Student: What is the target?

Tutor: An Rrf2 family transcriptional regulator from Fusobacterium.

Student: Its sequence is MNLIRKESEYAIRIVKLLSNFPNNRIIKLKEISDTENISINFAAKILRNLSSKKIVNSFRGSQGGYNLAKKKINYYEIIKAIQGELKIINYKKNESNEVIKTLCKTQELCIENLRTFEIYKNQGREK

The starting minibinder is SKKKDEEIDEGIIGLANAVEILASYARQERKQSGGDNKEVKKLIKKQLKQLKKSKKLIRKLIKQLKNKKARRRWRKVLRFYQRVVRRLEQ

Structure prediction before any mutation:
Amino acid sequence: MNLIRKESEYAIRIVKLLSNFPNNRIIKLKEISDTENISINFAAKILRNLSSKKIVNSFRGSQGGYNLAKKKINYYEIIKAIQGELKIINYKKNESNEVIKTLCKTQELCIENLRTFEIYKNQGREK
Amino acid sequence: SKKKDEEIDEGIIGLANAVEILASYARQERKQSGGDNKEVKKLIKKQLKQLKKSKKLIRKLIKQLKNKKARRRWRKVLRFYQRVVRRLEQ
Repeated sequence: MNLIRKESEYAIRIVKLLSNFPNNRIIKLKEISDTENISINFAAKILRNLSSKKIVNSFRGSQGGYNLAKKKINYYEIIKAIQGELKIINYKKNESNEVIKTLCKTQELCIENLRTFEIYKNQGREK
Repeated sequence: SKKKDEEIDEGIIGLANAVEILASYARQERKQSGGDNKEVKKLIKKQLKQLKKSKKLIRKLIKQLKNKKARRRWRKVLRFYQRVVRRLEQ
């Protein structure tokens, strides 16, 4: 069992991919699917979740696709958009079990560390 | 109680895997920055220190367990944590 689902890992990769394109460039679903080597259905599911959380913009029509809606986003925000808060081990304030307490602290640090990985929207020239 | 123990075991293994994924992201960031990202290094050091504390307490738990199935399960968890610690130290 993985704490971080494959959906979330690919969501991070997709956001990074979109972040490399100039602000006004719209990227088609098929290009995202081909670049990440995942099925169109799997990519569409991820992009629906990201769009519902306003991380990406979705554009309809033959010239449609996706671009980033946010100027800055961190890895934990993306994971949370896909699978919700990371909750592996319940922690109670008066928890007496030292093993459970230290594992909860490990979880807290993991989340803190994921927040330090930031993705910034490309504002430069297209290469 | 058996069901509760299994949920904890799965959660602990999931946490170890999540930290392993974090380690891979940290490695990617170090390669992209030429190996000199002080903020990432500090946070990974904190994670490593906390993992080592967890590992020590898991060993202590294993020594106190009487149930053979539970001991075997927790030894598997310990091996996961040992592997993750080694990868973070690299």

Where do they meet?

Tutor: Mainly along the target's helix around Leu103, Thr106, Cys110 and Leu114, plus nearby Phe117 and the N-terminus. Every structure and effect here is computed, with designs judged at their predicted interface, and nothing is measured.

Student: The binder's Tyr25, in helix 1, rests against the target's Ile12, Tyr75, Leu114 and Phe117. What does Tyr25 to Ile do?

Tutor: Predicted binding is reduced. Isoleucine keeps only the target's Tyr75 and Phe117, probably because it is too short to span the patch.

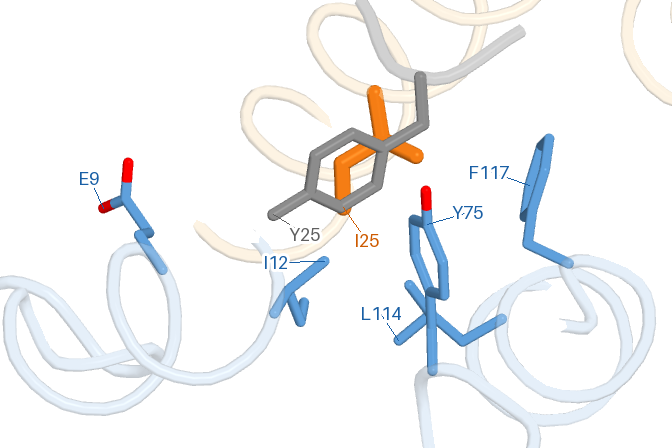
Tyr25 to Ile near target Ile12, Tyr75, Leu114 and Phe117, with the old side chain gray, the new orange and target residues blue. In every panel, a dashed line is a polar contact in that particular model; the text follows the consensus of the predictions, so the two can differ.

Student: In helix 2, Gln47 touches target Leu109 and hydrogen-bonds to Asn113 and the backbone of Thr106 and Cys110. And Gln47 to Ser?

Tutor: The predicted effect is strongly negative. Only the bond to target Asn113 survives, as serine seemingly cannot reach the others.

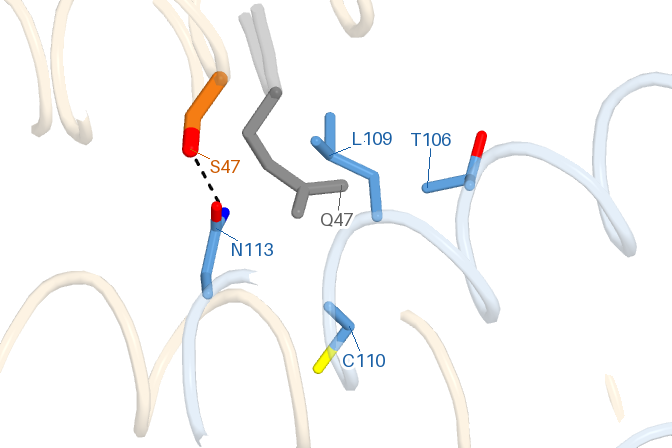
Gln47 to Ser, with target Thr106, Leu109, Cys110 and Asn113.

Student: What about Tyr25 to Asp, replacing the ring on that hydrophobic patch?

Tutor: Predicted binding is greatly reduced, and the binder cannot be placed reliably. Burying a charge there is probably costly.

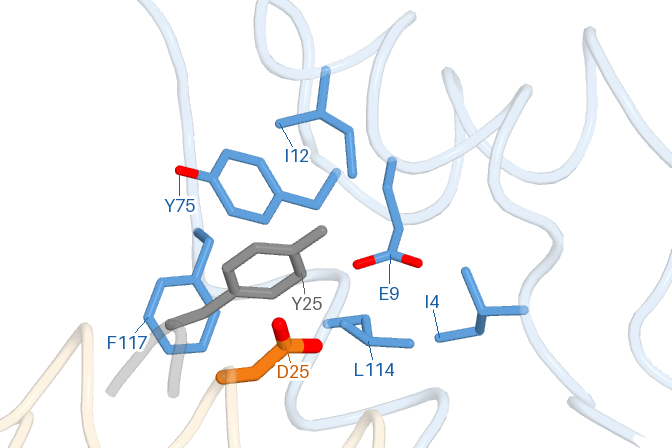
Tyr25 to Asp, overlaid on the earlier pose, with target Ile12, Tyr75, Leu114 and Phe117.

Student: Gln50, in helix 2, hydrogen-bonds to target Thr102 and lies against Lys105, Thr106 and Leu109. How does Gln50 to Ala fare?

Tutor: It reduces predicted binding. The binder shifts, and alanine only grazes target Leu109, Glu112 and Asn113. A methyl group presumably cannot replace the polar anchor.

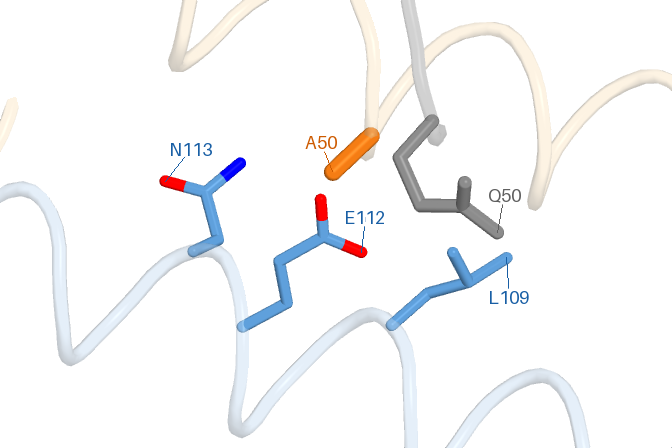
Gln50 to Ala, with the old binder overlaid on the new pose, near target Leu109, Glu112 and Asn113.

Student: Ile21, in helix 1, leans on target Ile4. What follows from Ile21 to Glu?

Tutor: A large reduction in predicted binding. Glutamate merely brushes the target's first three residues, and binder Ala18 also loses target Ile4. That spot appears to want a nonpolar partner.

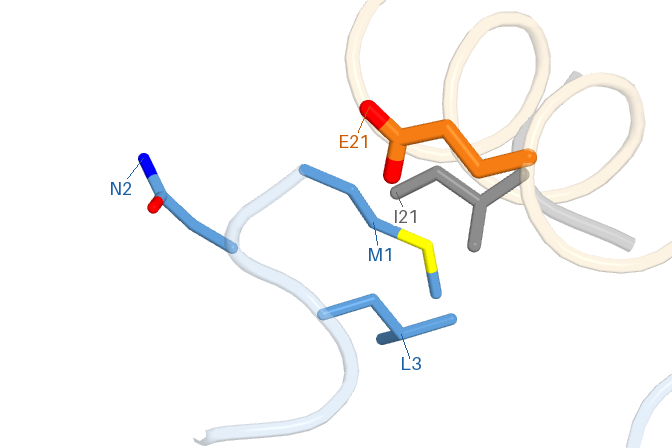
Ile21 to Glu, with the old binder overlaid on the new pose, near target Met1, Asn2 and Leu3.

Student: Lys46, in helix 2, touches target Leu109. And Lys46 to Gly?

Tutor: Predicted binding is essentially unchanged. Glycine hardly meets target Leu109, so that contact seems dispensable. The change is not kept.

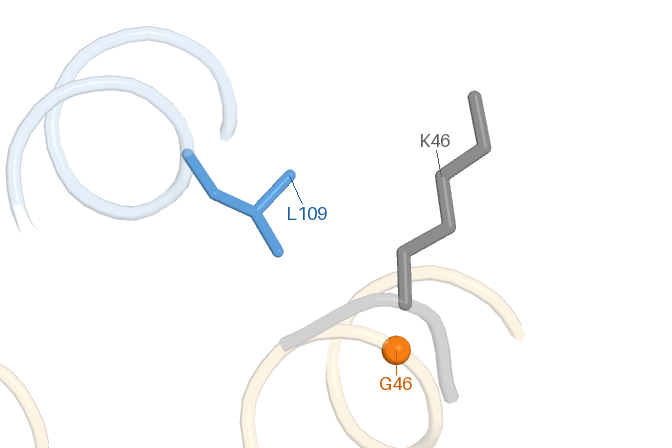
Lys46 to Gly, beside target Leu109.

Student: Suppose the ring on the hydrophobic patch is changed again, Tyr25 to Leu?

Tutor: The predicted effect is strongly negative. Leucine holds target Ile12 and Tyr75 but misses Leu114 and Phe117. Hydrophobicity alone apparently falls short, though the contacts don't explain why it trails isoleucine.

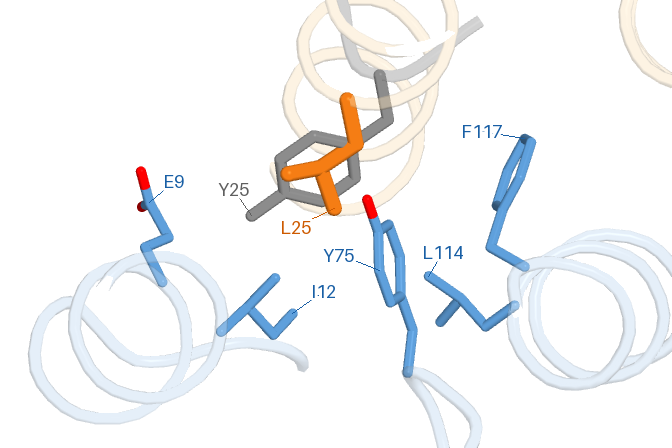
Tyr25 to Leu, with target Ile12, Tyr75, Leu114 and Phe117.

Student: Gln28, in helix 1, just skims target Lys16. What of Gln28 to Leu?

Tutor: Predicted binding is sharply reduced. Leucine also skims that lysine, but the binder moves and its Leu15 loses target Leu103. The local contacts don't explain the shift.

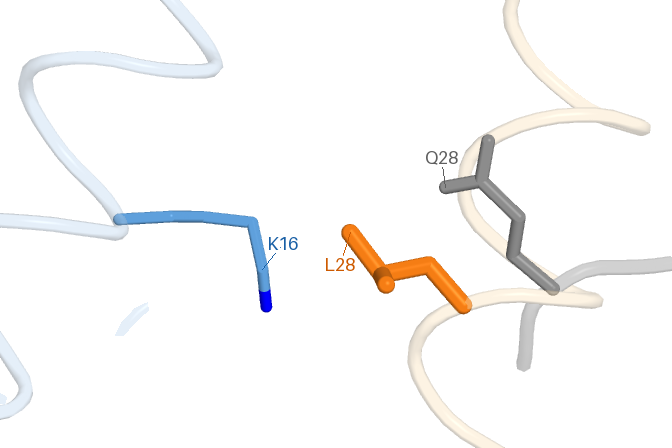
Gln28 to Leu, beside target Lys16.

Student: And Tyr25 to Asn, putting a neutral amide on the patch around target Leu114?

Tutor: That mutant's predicted binding is greatly reduced. Asparagine hydrogen-bonds to target Lys16 and Tyr75 but loses Ile12 and Leu114, and the pose shifts. The new bonds seem poor compensation for the ring's coverage.

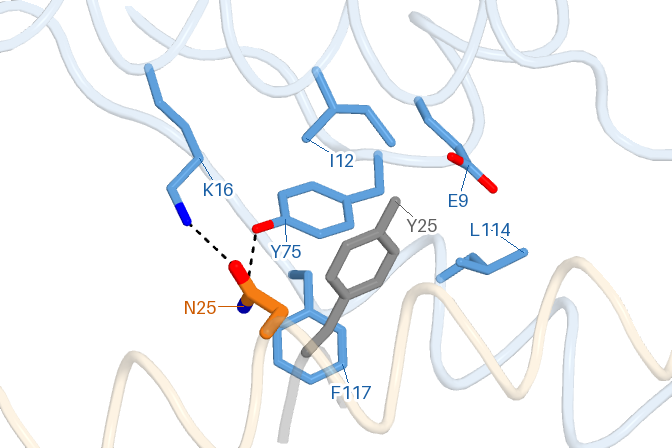
Tyr25 to Asn, with target Ile12, Lys16, Tyr75, Leu114 and Phe117.

Student: Leu15, in helix 1, nestles among target Ile88, Leu103, Thr106 and Gln107. What does Leu15 to Tyr give?

Tutor: A strongly negative predicted effect. Tyrosine touches target Leu3 and Gln107 and loses the rest, suggesting that it doesn't fit leucine's niche.

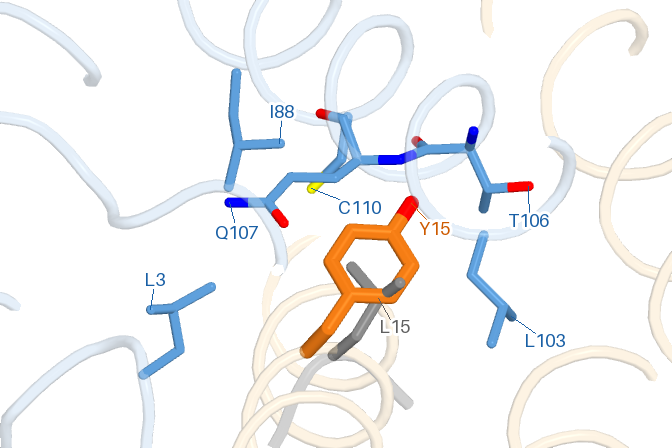
Leu15 to Tyr, with target Leu3, Ile88, Leu103, Thr106 and Gln107.

Student: And Leu15 to Phe, in that same niche?

Tutor: Predicted binding is again much reduced. Phenylalanine meets target Thr106, Gln107 and Cys110 but also loses Ile88 and Leu103. The ring's shape, more than the hydroxyl, is the likely problem.

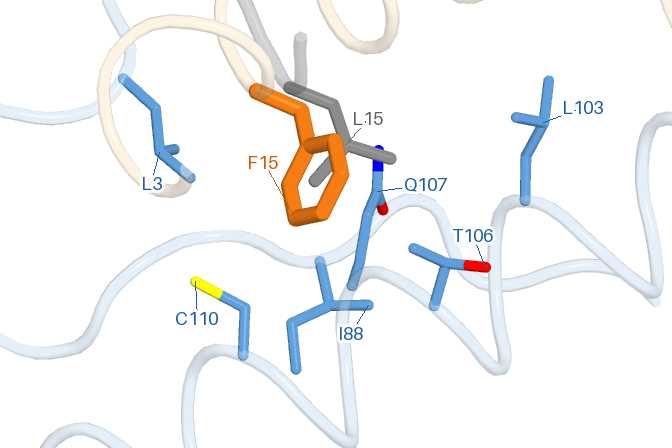
Leu15 to Phe, with target Ile88, Leu103, Thr106, Gln107 and Cys110.

Student: Asn17, in helix 1, hydrogen-bonds to target Asn2. How about Asn17 to Asp?

Tutor: It greatly reduces predicted binding. The bond disappears, and aspartate only grazes target Leu3. Perhaps this spot needs the amide's hydrogen-bond donor, or tolerates negative charge poorly.

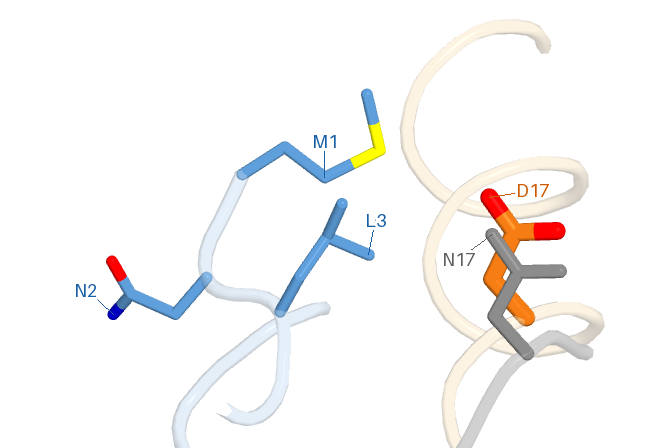
Asn17 to Asp, with target Met1, Asn2 and Leu3.

Student: Leu43, in helix 2, touches target Asn113 and Thr116, and its backbone bonds to that asparagine. And Leu43 to Asn?

Tutor: The predicted effect is about neutral. Asparagine hardly touches target Thr116, but the binder shifts, bringing its Lys4 and Ile8 onto target Ile100, which may compensate. The working design is still the starting sequence.

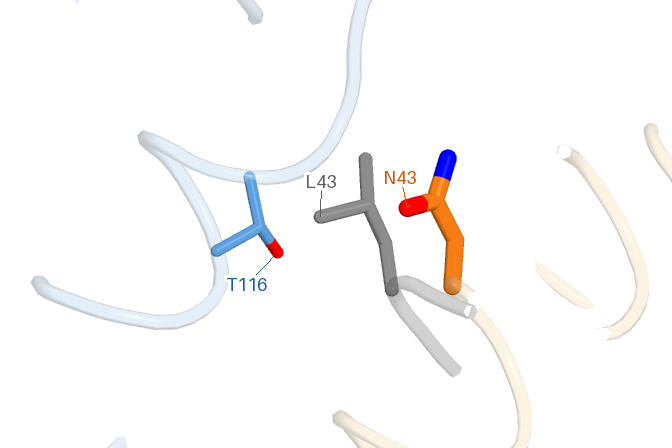
Leu43 to Asn, with the old binder overlaid on the new pose, near target Thr116.

Student: Its neighbour Ile44 only brushes target Asn113. What happens with Ile44 to Glu?

Tutor: Predicted binding is heavily reduced. Glutamate finds no steady partner and the pose shifts. The contacts give no clear cause, though isoleucine might support the binder's own fold.

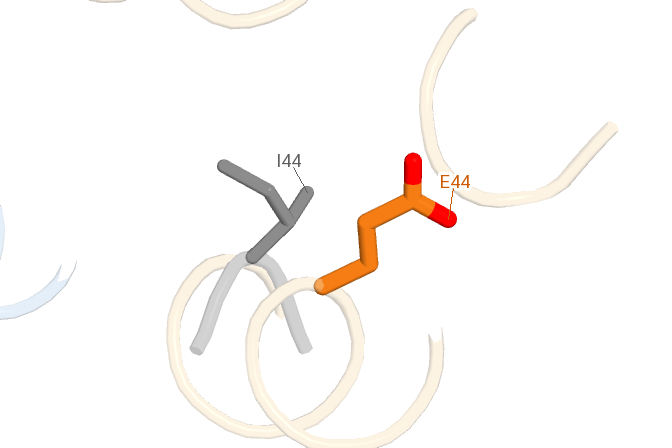
Ile44 to Glu, with the old binder overlaid on the new pose and no target residue near enough to draw.

Student: Returning to the residue bonded to target Asn2, what about Asn17 to Gln?

Tutor: Predicted binding is improved. Glutamine lies against target Leu3 and hydrogen-bonds to its backbone, probably because the extra methylene extends the amide's reach. This mutant becomes the working design.

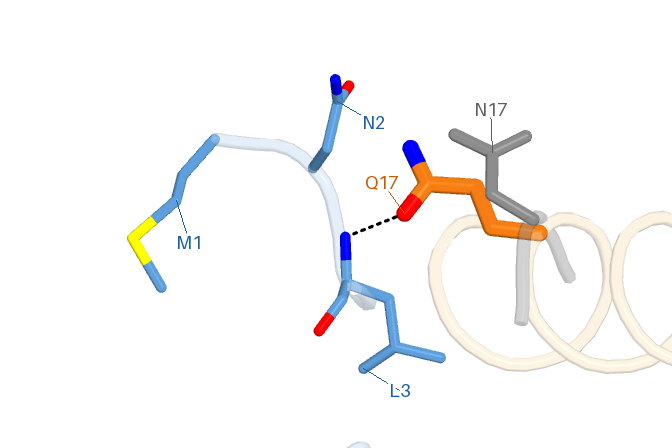
Asn17 to Gln, with target Met1, Asn2 and Leu3.

Student: In that design Leu61, in helix 2, contacts target Glu98, Val99 and Thr102. And Leu61 to Gln?

Tutor: The predicted effect is large and negative. Glutamine retains only target Val99, suggesting that a nonpolar side chain sits better there. Leu61 stays.

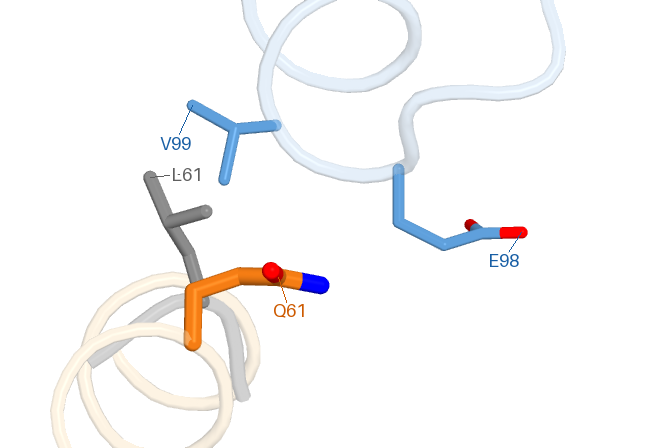
Leu61 to Gln, with the old binder overlaid on the new pose, near target Glu98 and Val99.

Student: Leu22, in helix 1, sits against target Cys110, Asn113 and Leu114. What does Leu22 to Ile do?

Tutor: It improves predicted binding and is kept. Isoleucine trades target Asn113 for Phe117, so its branching may suit the hydrophobic surface better. Binder Tyr25 also gains a hydrogen bond to target Glu9, while losing target Ile12.

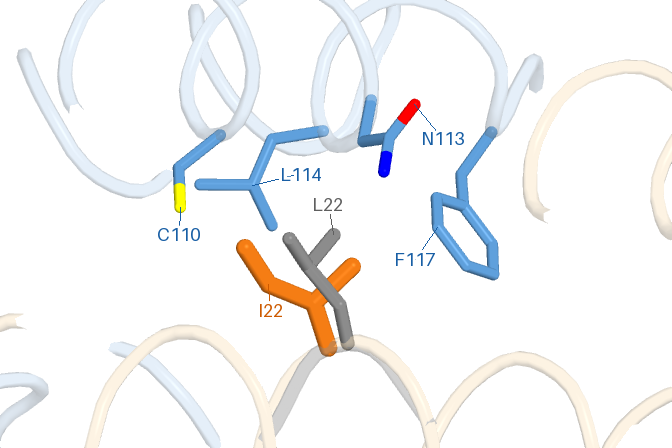
Leu22 to Ile, with target Cys110, Asn113, Leu114 and Phe117.

Student: Which design is best overall?

Tutor: The one carrying Asn17 to Gln and Leu22 to Ile, with a confidently modelled interface and predicted binding far better than the start. Its sequence is SKKKDEEIDEGIIGLAQAVEIIASYARQERKQSGGDNKEVKKLIKKQLKQLKKSKKLIRKLIKQLKNKKARRRWRKVLRFYQRVVRRLEQ

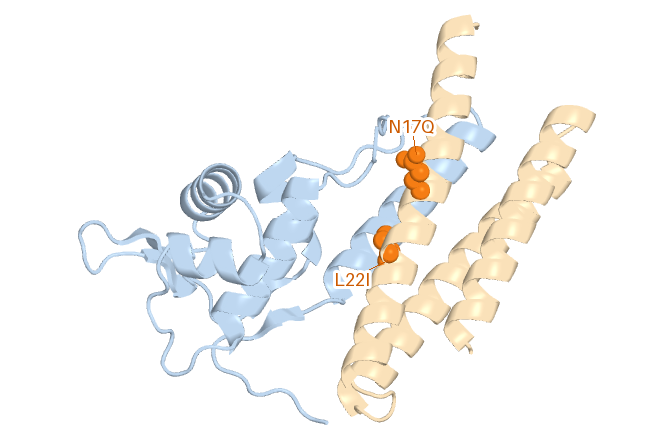
The final complex, target pale blue and binder pale orange, with changed side chains as orange spheres.

Student: So what does this target want from a binder?

Tutor: The predictions favor well-fitted hydrophobic side chains: Leu15 against target Ile88 and Leu103, Ile22 against target Cys110, Leu114 and Phe117, Tyr25 across target Tyr75, Leu114 and Phe117, and Leu61 by target Val99. They also favor long, neutral amides at binder positions 17, 47 and 50, although Gln17's contact with target Leu3 is not evident in the final model.

Binder positions 43 and 46 look tolerant, whereas Gln28 and Ile44 seem worth keeping despite their faint contacts. The predictions argue against aromatic rings at binder position 15, smaller side chains at 25, 47 and 50, a polar one at 61, and acidic ones at 17, 21, 25 and 44.